# Nanobody recognition of a helical site on NADH dehydrogenase subunit E

The site on NADH dehydrogenase subunit E from Pseudomonadota posed a mixed chemical problem. Its helices displayed aliphatic side chains alongside acidic ones, and a neighboring loop contributed an arginine and exposed backbone. A binder had to cover the nonpolar surface while leaving the polar groups either paired or in water. All structures and binding outcomes described here were computed from models of the complex, not measured.

Target sequence: MSADTVRFSDERLAEIAELVKRYPGPQSALMPVLYMAQEDFGYISMPAQEMIADLLGIHLMRVREVVTFYTMFKEQPSGKYLLEVCTNAGCMLNGAYELVDHMCDSLGIKLGETTPDGMFTIAEVECAGACGGAPVVQVNNIYHEKATPETMDELISKCRAEGGEA

Starting nanobody (VHH): QVKLEESGGGLVQAGRSLRLSCAASEHLSLNMRLGWFRQAPGKERESVAVINAALGITSYADSVKGRFTISRDNAKKTLYLQMNSLKPEDTAVYYCAARYYSPYSPYSWGQGTQVTVSS

Structure prediction before any mutation:
């Protein structure tokens, strides 16, 4: 049982207070606050959703509706580097699933899983917005077009070098 | 966690004012919902005034609206309740309370301070 509270920093709370003033009411500020939560916490856990609902004085169901409807919001923990492979028809015809298989083998995990060291999560997305450069892989919202097993191996190595520094 | 200690209670005539203070062992974080509650003899504890520290939004029980004002001073780690135009029905033990945002977070309570309003 988690007794831990999820909290914004005081600095972030001051930003939220100013932000709310620019909207007709607290409910209208929900989307920006969710982006802040995902930036600060990495994902929007149920405790975070409950905290946001209480902070803004809105029903938890309103928070749930937005978080579950918009795919950019993550409800589950993910690795430090989220690798999202586009599997839309154009990317699929250009070998996206073969790329997913390679990346999964290279990292020793299955689609949707996180490496044991917490560094990488592999997921698929159906619309990356750049399928003209298929196959496309998003790494923490940065597009890598015309991805190959080799370019992804190189990217993973770079991420390990950076992320392994604690 | 946060330790709270109320002061400023006492006996006061109807129509007069009283200011309650609540000292906290830690800074009263913007992450907290802060409040004053009261419990009259034979009654359940009720919310009197609550402040959403981050947004500055206050809420008051209908029976005290316009008469009571909640405020805080983070530098002094203190929560206040200004009680004006006191009535005999305001007689109660007043409790300072704090919790983090989330409906499931428990309140931390002070020991209570007695306020008695004579006719």
């Amino acid at each position: 049982m988690s007794a831990d509270t999820v909290r914004f920093s005081d600095e972030r709370l001051a930003e939220i207070a100013e932000l709310v003033k620019r909207y007709p009411g607290p409910q209208s500020a929900l989307m920006p606050v969710l982006y802040m939560a995902q930036e600060d916490f990495g994902y929007i856990s149920m405790p975070a959703q409950e905290m946001i609902a209480d902070l803004l004085g809105i029903h938890l169901m309103r928070v749930r509706e937005v978080v579950t409807f918009y795919t950019m919001f993550k409800e589950q923990p993910s690795g430090k580097y989220l690798l999202e492979v586009c599997t839309n028809a154009g990317c699929m015809l250009n070998g996206a699933y073969e790329l997913v298989d390679h990346m999964c083998d290279s990292l020793g995990i299955k689609l949707g899983e996180t490496t044991p060291d917490g560094m990488f999560t592999i997921a698929e997305v159906e619309c990356a917005g750049a399928c003209g450069g298929a196959p496309v892989v998003q790494v923490n919202n940065i597009y890598h077009e015309k991805a190959t097993p080799e370019t992804m191996d190189e990217l993973i190595s770079k991420c390990r070098a950076e992320g392994g520094e604690a | 966690q946060v330790k709270l200690e109320e002061s400023g209670g006492g006996l006061v005539q109807a129509g007069r004012s009283l200011r309650l203070s609540c000292a906290a062992s830690e800074h009263l974080s913007l992450n907290m919902r802060l409040g004053w509650f009261r419990q009259a003899p034979g009654k359940e504890r009720e919310s009197v005034a609550v402040i959403n520290a981050a947004l500055g939004i206050t809420s008051y029980a209908d029976s005290v609206k316009g008469r009571f004002t909640i405020s805080r001073d983070n530098a002094k780690k203190t929560l206040y309740l200004q009680m004006n135009s006191l009535k005999p029905e305001d007689t109660a033990v007043y409790y300072c309370a704090a919790r983090y945002y989330s409906p499931y977070s428990p309140y931390s309570w002070g020991q209570g301070t007695q306020v008695t309003v004579s006719s």

Residues are numbered sequentially along each chain, not by an antibody scheme. Each variant was made from the best design so far, called the reference, and compared with it. Mutations always refer to the binder.

## The CDR1 and CDR3 contacts

The first variant combined N31Q and P103I. In CDR1, N31 had rested against target R7 and L13 and hydrogen-bonded to the backbone of target F8, while P103 in CDR3 had touched target E50. The pair was favored by the calculation and became the reference. Q31 kept the old contacts and added a hydrogen bond to target D10. I103 lay against target E50, A53, D54 and L60 and formed a backbone-to-backbone hydrogen bond with E50, although binder L55 lost contact with target L56. Glutamine's longer reach may have helped, as may isoleucine's bulk and the backbone NH that proline lacks.

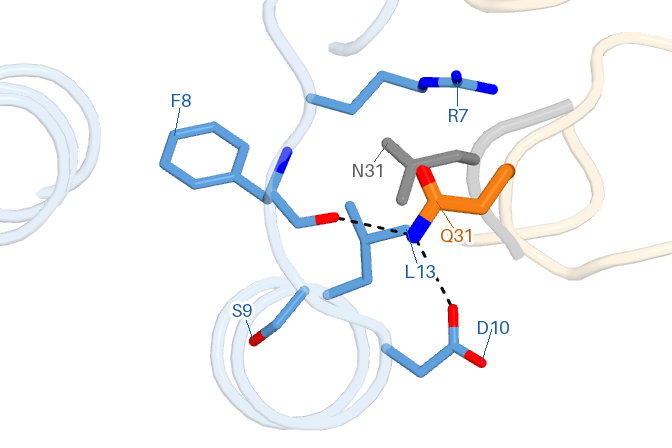
N31Q near target R7, F8, D10 and L13, with the old side chain in gray, the new one in orange and target residues in blue. These views use one predicted model apiece and draw its polar contacts as dashes; only those that persist from model to model count as bonds in the text.

Y100E replaced a CDR3 tyrosine that lay against target R7. It underperformed badly in silico, and no reliable binding pose emerged. A possible charge pair evidently did not substitute for the ring in this background.

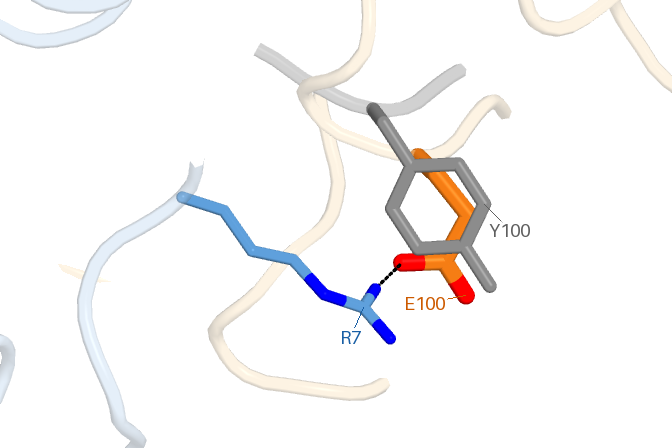
Y100E beside target R7.

R33G removed a CDR1 arginine that formed a salt bridge with target D54 and a hydrogen bond to its backbone. The calculation strongly disfavored it and could not place the binder with confidence. Glycine can replace neither side-chain interaction and may also have loosened the loop.

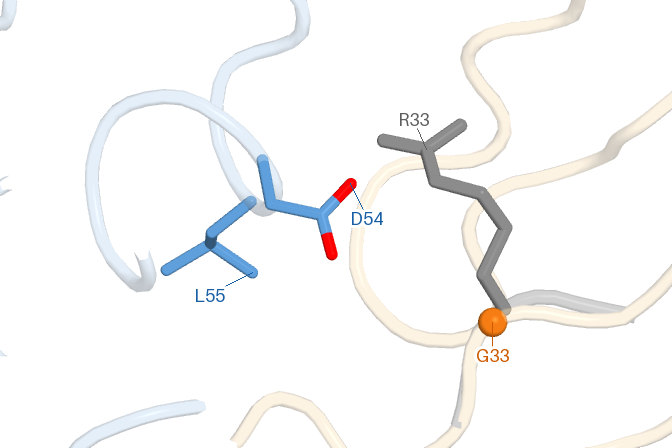
R33G with target D54 and L55.

S102H and Y104M changed two CDR3 residues: a serine whose backbone hydrogen-bonded to target D54, and a tyrosine that contacted target E50. This variant was heavily disfavored, with no dependable pose. Crowding by histidine and loss of the tyrosine ring were both plausible causes.

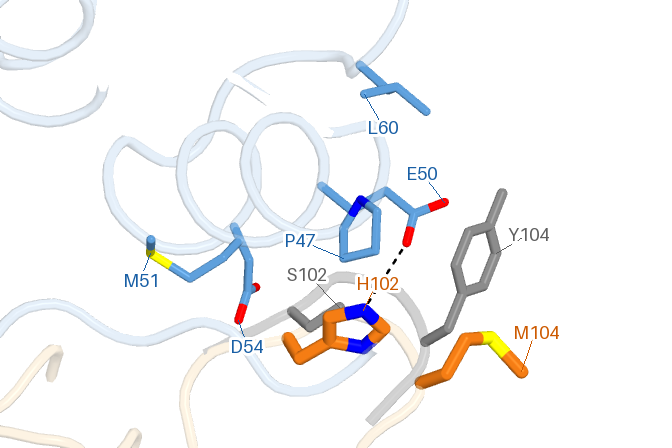
S102H and Y104M near target E50, M51 and D54.

## CDR2 and the helical face

L55F was paired with R99K. Binder L55, in CDR2, had nestled against target I16, A17 and L55, and R99 in CDR3 had formed a salt bridge with target D54. The pair greatly underperformed in silico and gave no convincing complex. Phenylalanine may have fitted the aliphatic patch poorly, or lysine may have lacked arginine's reach and geometry.

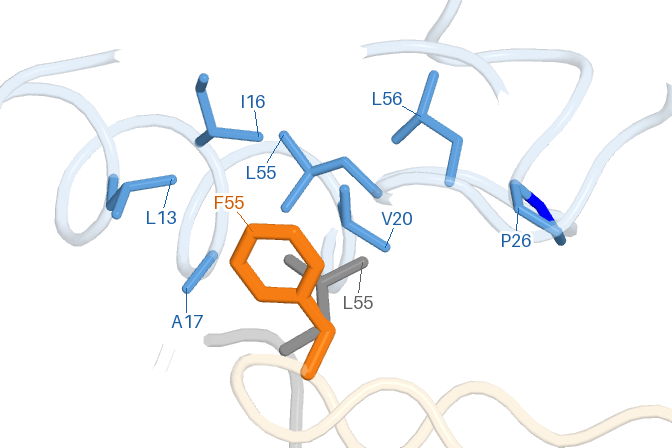
L55F among target I16, A17, V20, L55 and L56.

N52S and I57R both altered CDR2, where N52 had hydrogen-bonded to the backbone of target L55 and I57 had touched target P26. The calculation disfavored them by a wide margin. R57 still reached P26, but S52 made no stable contact, and binder I103 lost its backbone bond to target E50. Serine was probably too short to replace asparagine, though the added charge could also have contributed.

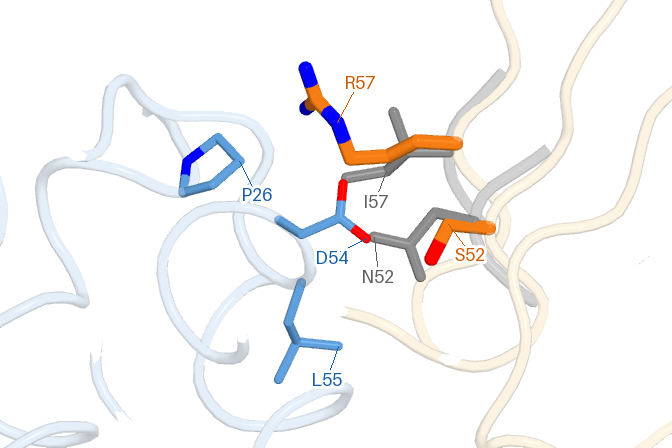
I57R and N52S with target P26, D54 and L55.

## CDR3 along target R7 and D54

S102G removed the side chain from the serine that bonded to target D54 through its backbone. It outperformed the reference in silico and was carried forward. G102 kept the same bond, so the contacts did not explain the gain. Glycine may have let the loop adopt its bound shape with less strain.

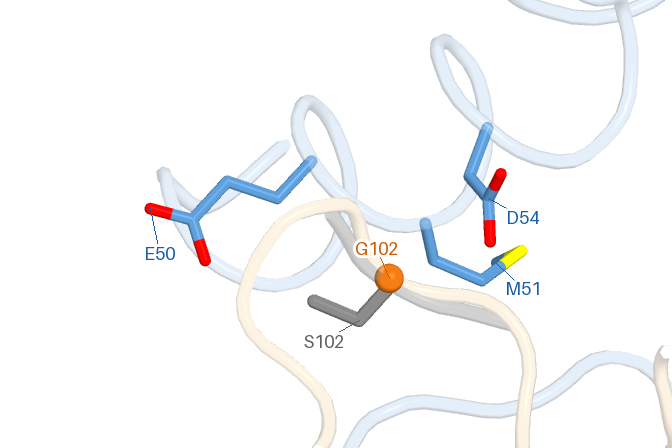
S102G near target E50, M51 and D54.

Y100E was then combined with Y101F. Y100 had contacted target R7, and Y101 had covered target D54 and L55. The variant was level with the reference in silico and was not kept. E100 formed a salt bridge with R7, F101 preserved the tyrosine's contacts, and binder R33 gained packing against D54. The contrast with Y100E alone could reflect either the new G102 background or the accompanying mutation.

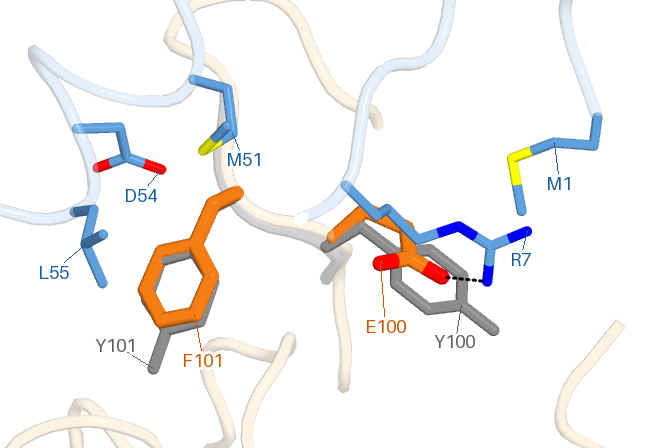
Y101F and Y100E with target R7, M51, D54 and L55.

Y100M exchanged the ring beside target R7 for a flexible, uncharged chain. It was strongly disfavored by the calculation. M100 still touched R7, and the backbone of binder Y101 even gained a hydrogen bond to that arginine, so the contacts left the result unexplained.

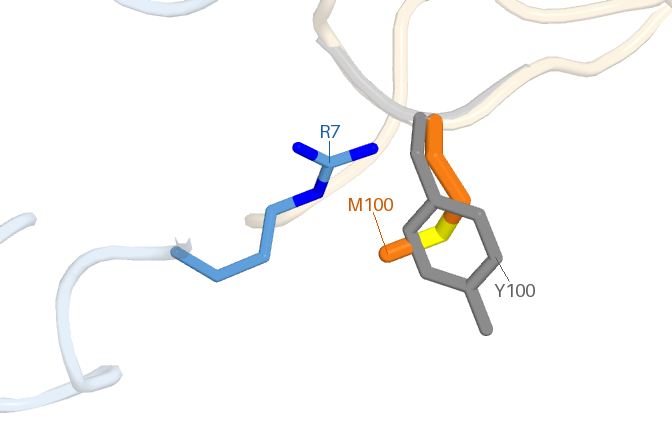
Y100M beside target R7.

Another variant joined Y100E, at the contact with target R7, to S105R, at a CDR3 serine with no consistent partner. The calculation rated it about the same, and the reference stood. E100 again formed a salt bridge with R7, while R105 only grazed target T5. Glutamate thus appeared tolerable in both variants that also carried G102, although a companion mutation could have masked a cost in each.

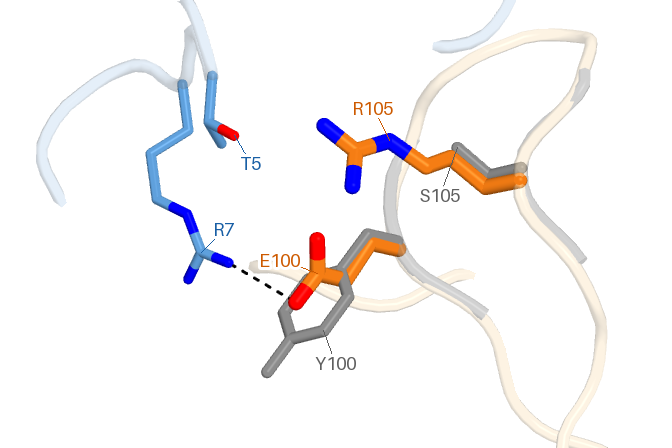
Y100E and S105R with target T5 and R7.

L30S, Y101N and Y104S were introduced together. L30 in CDR1 had brushed target D10 and L13, Y101 had covered target D54 and L55, and Y104 had lain against target E50. The variant underperformed severely in silico and had no trustworthy pose. Three smaller polar side chains probably offered too little packing surface, but their effects could not be separated.

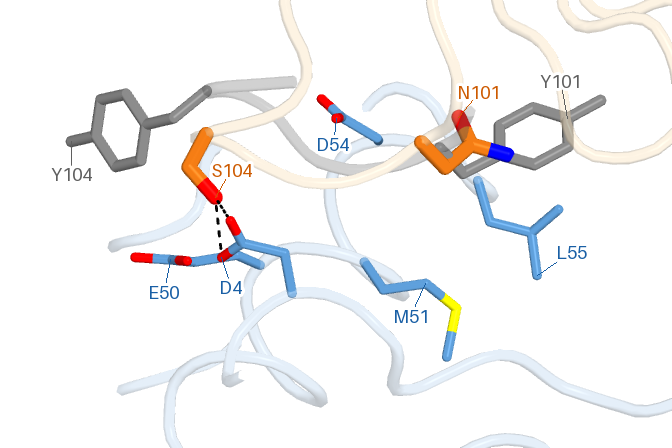
Y101N and Y104S near target E50, M51, D54 and L55.

I57T in CDR2 was combined with Y101F and S105R. I57 had touched target P26, Y101 had contacted target D54 and L55, and S105 had lacked a regular partner. The calculation favored this variant, which became the reference. F101 retained the ring contacts and R105 lightly touched target D4 and T5, while T57 made no lasting contact and binder L55 lost one with P26. A positive charge near D4 or a less polar ring may have helped, but none of the three mutations was tested alone.

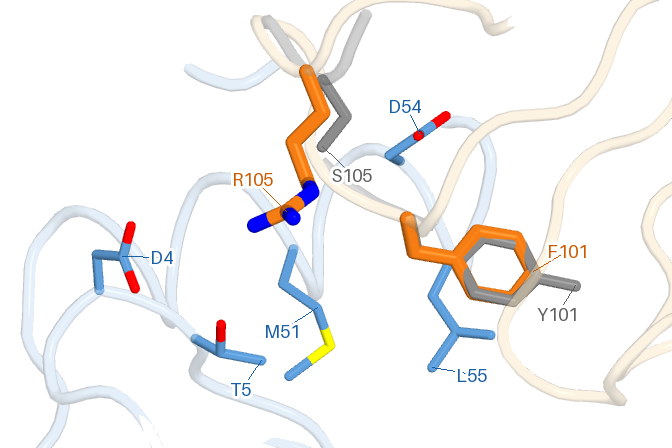
Y101F and S105R with target D4, T5, D54 and L55.

R99Y and G102N changed two partners of target D54, one providing a salt bridge and the other a backbone hydrogen bond. The variant underperformed in silico. N102 kept the backbone bond, hydrogen-bonded to target R7 and touched target E50 and M51, and binder R33 and L55 gained some packing. However, Y99 found no stable partner, R33 lost its bond to the D54 backbone, and binder Y100 and I103 lost contact with R7 and E50, respectively. The additions apparently did not repay these losses and that of the salt bridge.

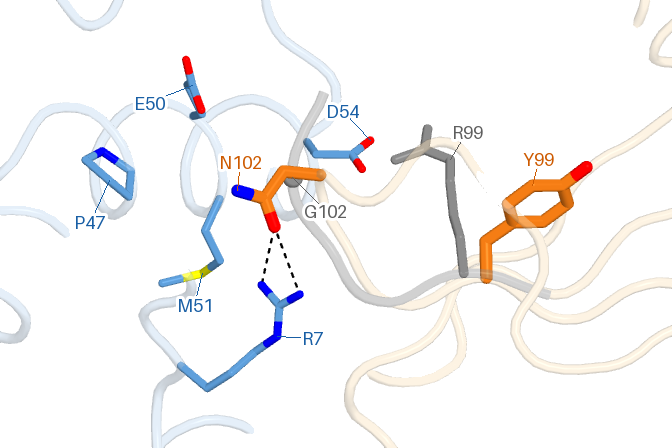
G102N and R99Y near target R7, E50, M51 and D54.

## The aliphatic patch and its polar border

L55E and Y104L replaced the binder leucine that sat against target A17 and L55 and the tyrosine beside target E50. The calculation strongly disfavored the pair and produced no credible pose. Placing a carboxylate on a nonpolar patch was a likely penalty, possibly compounded by loss of the ring.

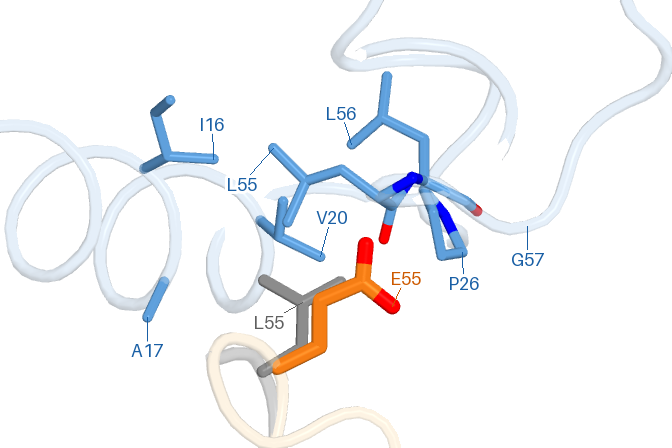
L55E, laid onto the earlier design's pose, near target I16, A17, V20 and L55.

L55S alone shortened the same leucine at target A17 and L55. It greatly underperformed in silico. S55 made no persistent contact, and neighboring binder A54 lost its packing against target L13. This suggested that the leucine anchored CDR2 on the patch.

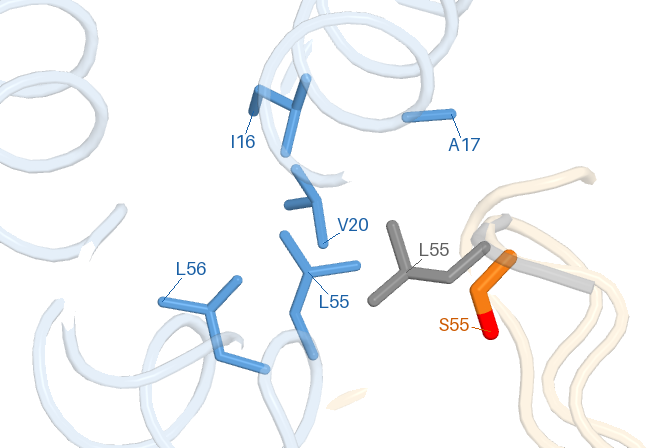
L55S among target I16, A17, V20, L55 and L56.

S29D, N52G and F101S spanned all three CDRs. S29 had skimmed target D10, N52 had bonded to the backbone of target L55, and F101 had covered target D54 and L55. The variant was heavily disfavored by the calculation, and its placement was uncertain. It removed a hydrogen-bonding amide and a ring while adding an acid near D10, any of which could have been costly.

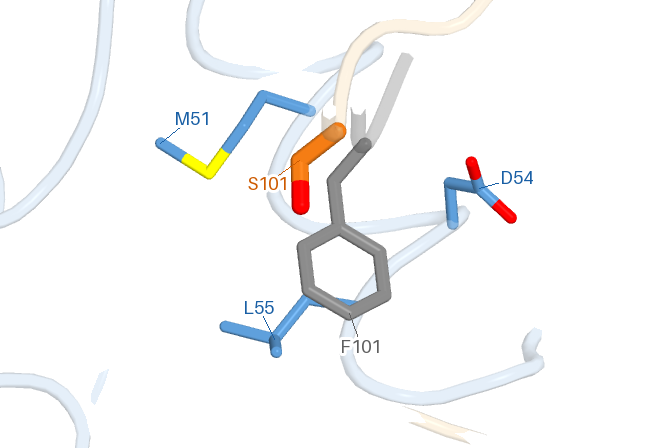
F101S, laid onto the earlier design's pose, with target M51, D54 and L55.

R33M substituted a long neutral chain for the arginine that engaged both the carboxylate and the backbone of target D54. It underperformed in silico. M33 scarcely reached D54, and binder I103 lost its packing against target E50, D54 and L60. Together with R33G, this implied that the position needed arginine's charge and hydrogen bonding as well as its length.

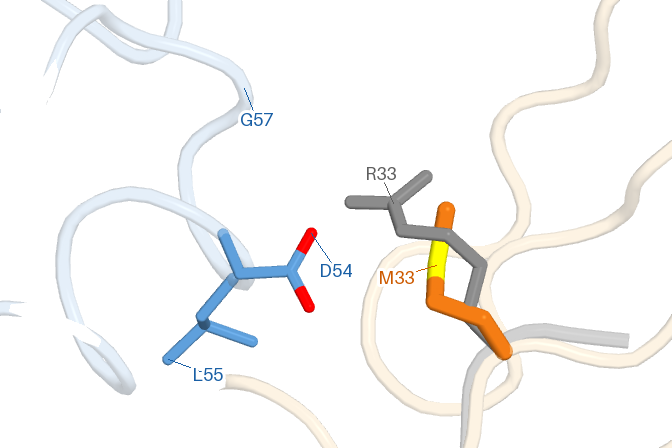
R33M near target D54, L55 and G57.

L30I moved the branch point of a CDR1 side chain that touched target D10. It performed on a par with the reference in silico and was not adopted. I30 contacted both target D10 and L13, but the extra packing seemed to matter little.

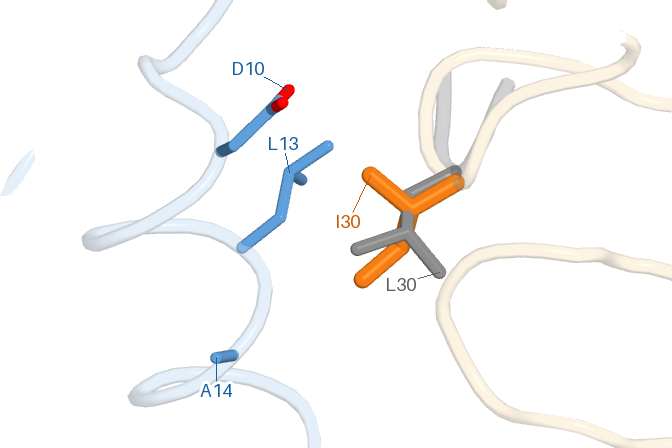
L30I with target D10, L13 and A14.

## The assembled interface

The best design carried N31Q, I57T, Y101F, S102G, P103I and S105R. It far outperformed the starting nanobody in silico, and its interface was predicted with moderate confidence.

Final sequence: QVKLEESGGGLVQAGRSLRLSCAASEHLSLQMRLGWFRQAPGKERESVAVINAALGTTSYADSVKGRFTISRDNAKKTLYLQMNSLKPEDTAVYYCAARYFGIYRPYSWGQGTQVTVSS

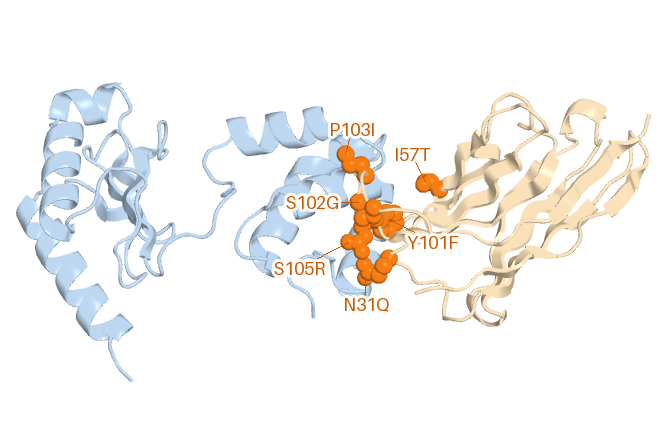
The final complex, with the target in pale blue, the binder in pale orange and side chains that differ from the start as orange spheres.

The predictions favored a binder that surrounded target D54, with arginines at binder positions 33 and 99 for salt bridges and a glycine at 102 bonding through its backbone. They also favored a leucine at binder position 55 on the aliphatic patch. Evidence from combined mutations further supported an asparagine at 52 for the target backbone, a glutamine at 31 reaching target D10, an isoleucine at 103, and aromatic rings at 101 and 104. Tyrosine remained the safest partner for target R7 at binder position 100, where glutamate was tolerated only alongside other changes and methionine was disfavored.

For predicted binding, the main changes to avoid were removing a positive charge from beside target D54, making binder position 55 polar, and trading the CDR3 rings for small polar side chains.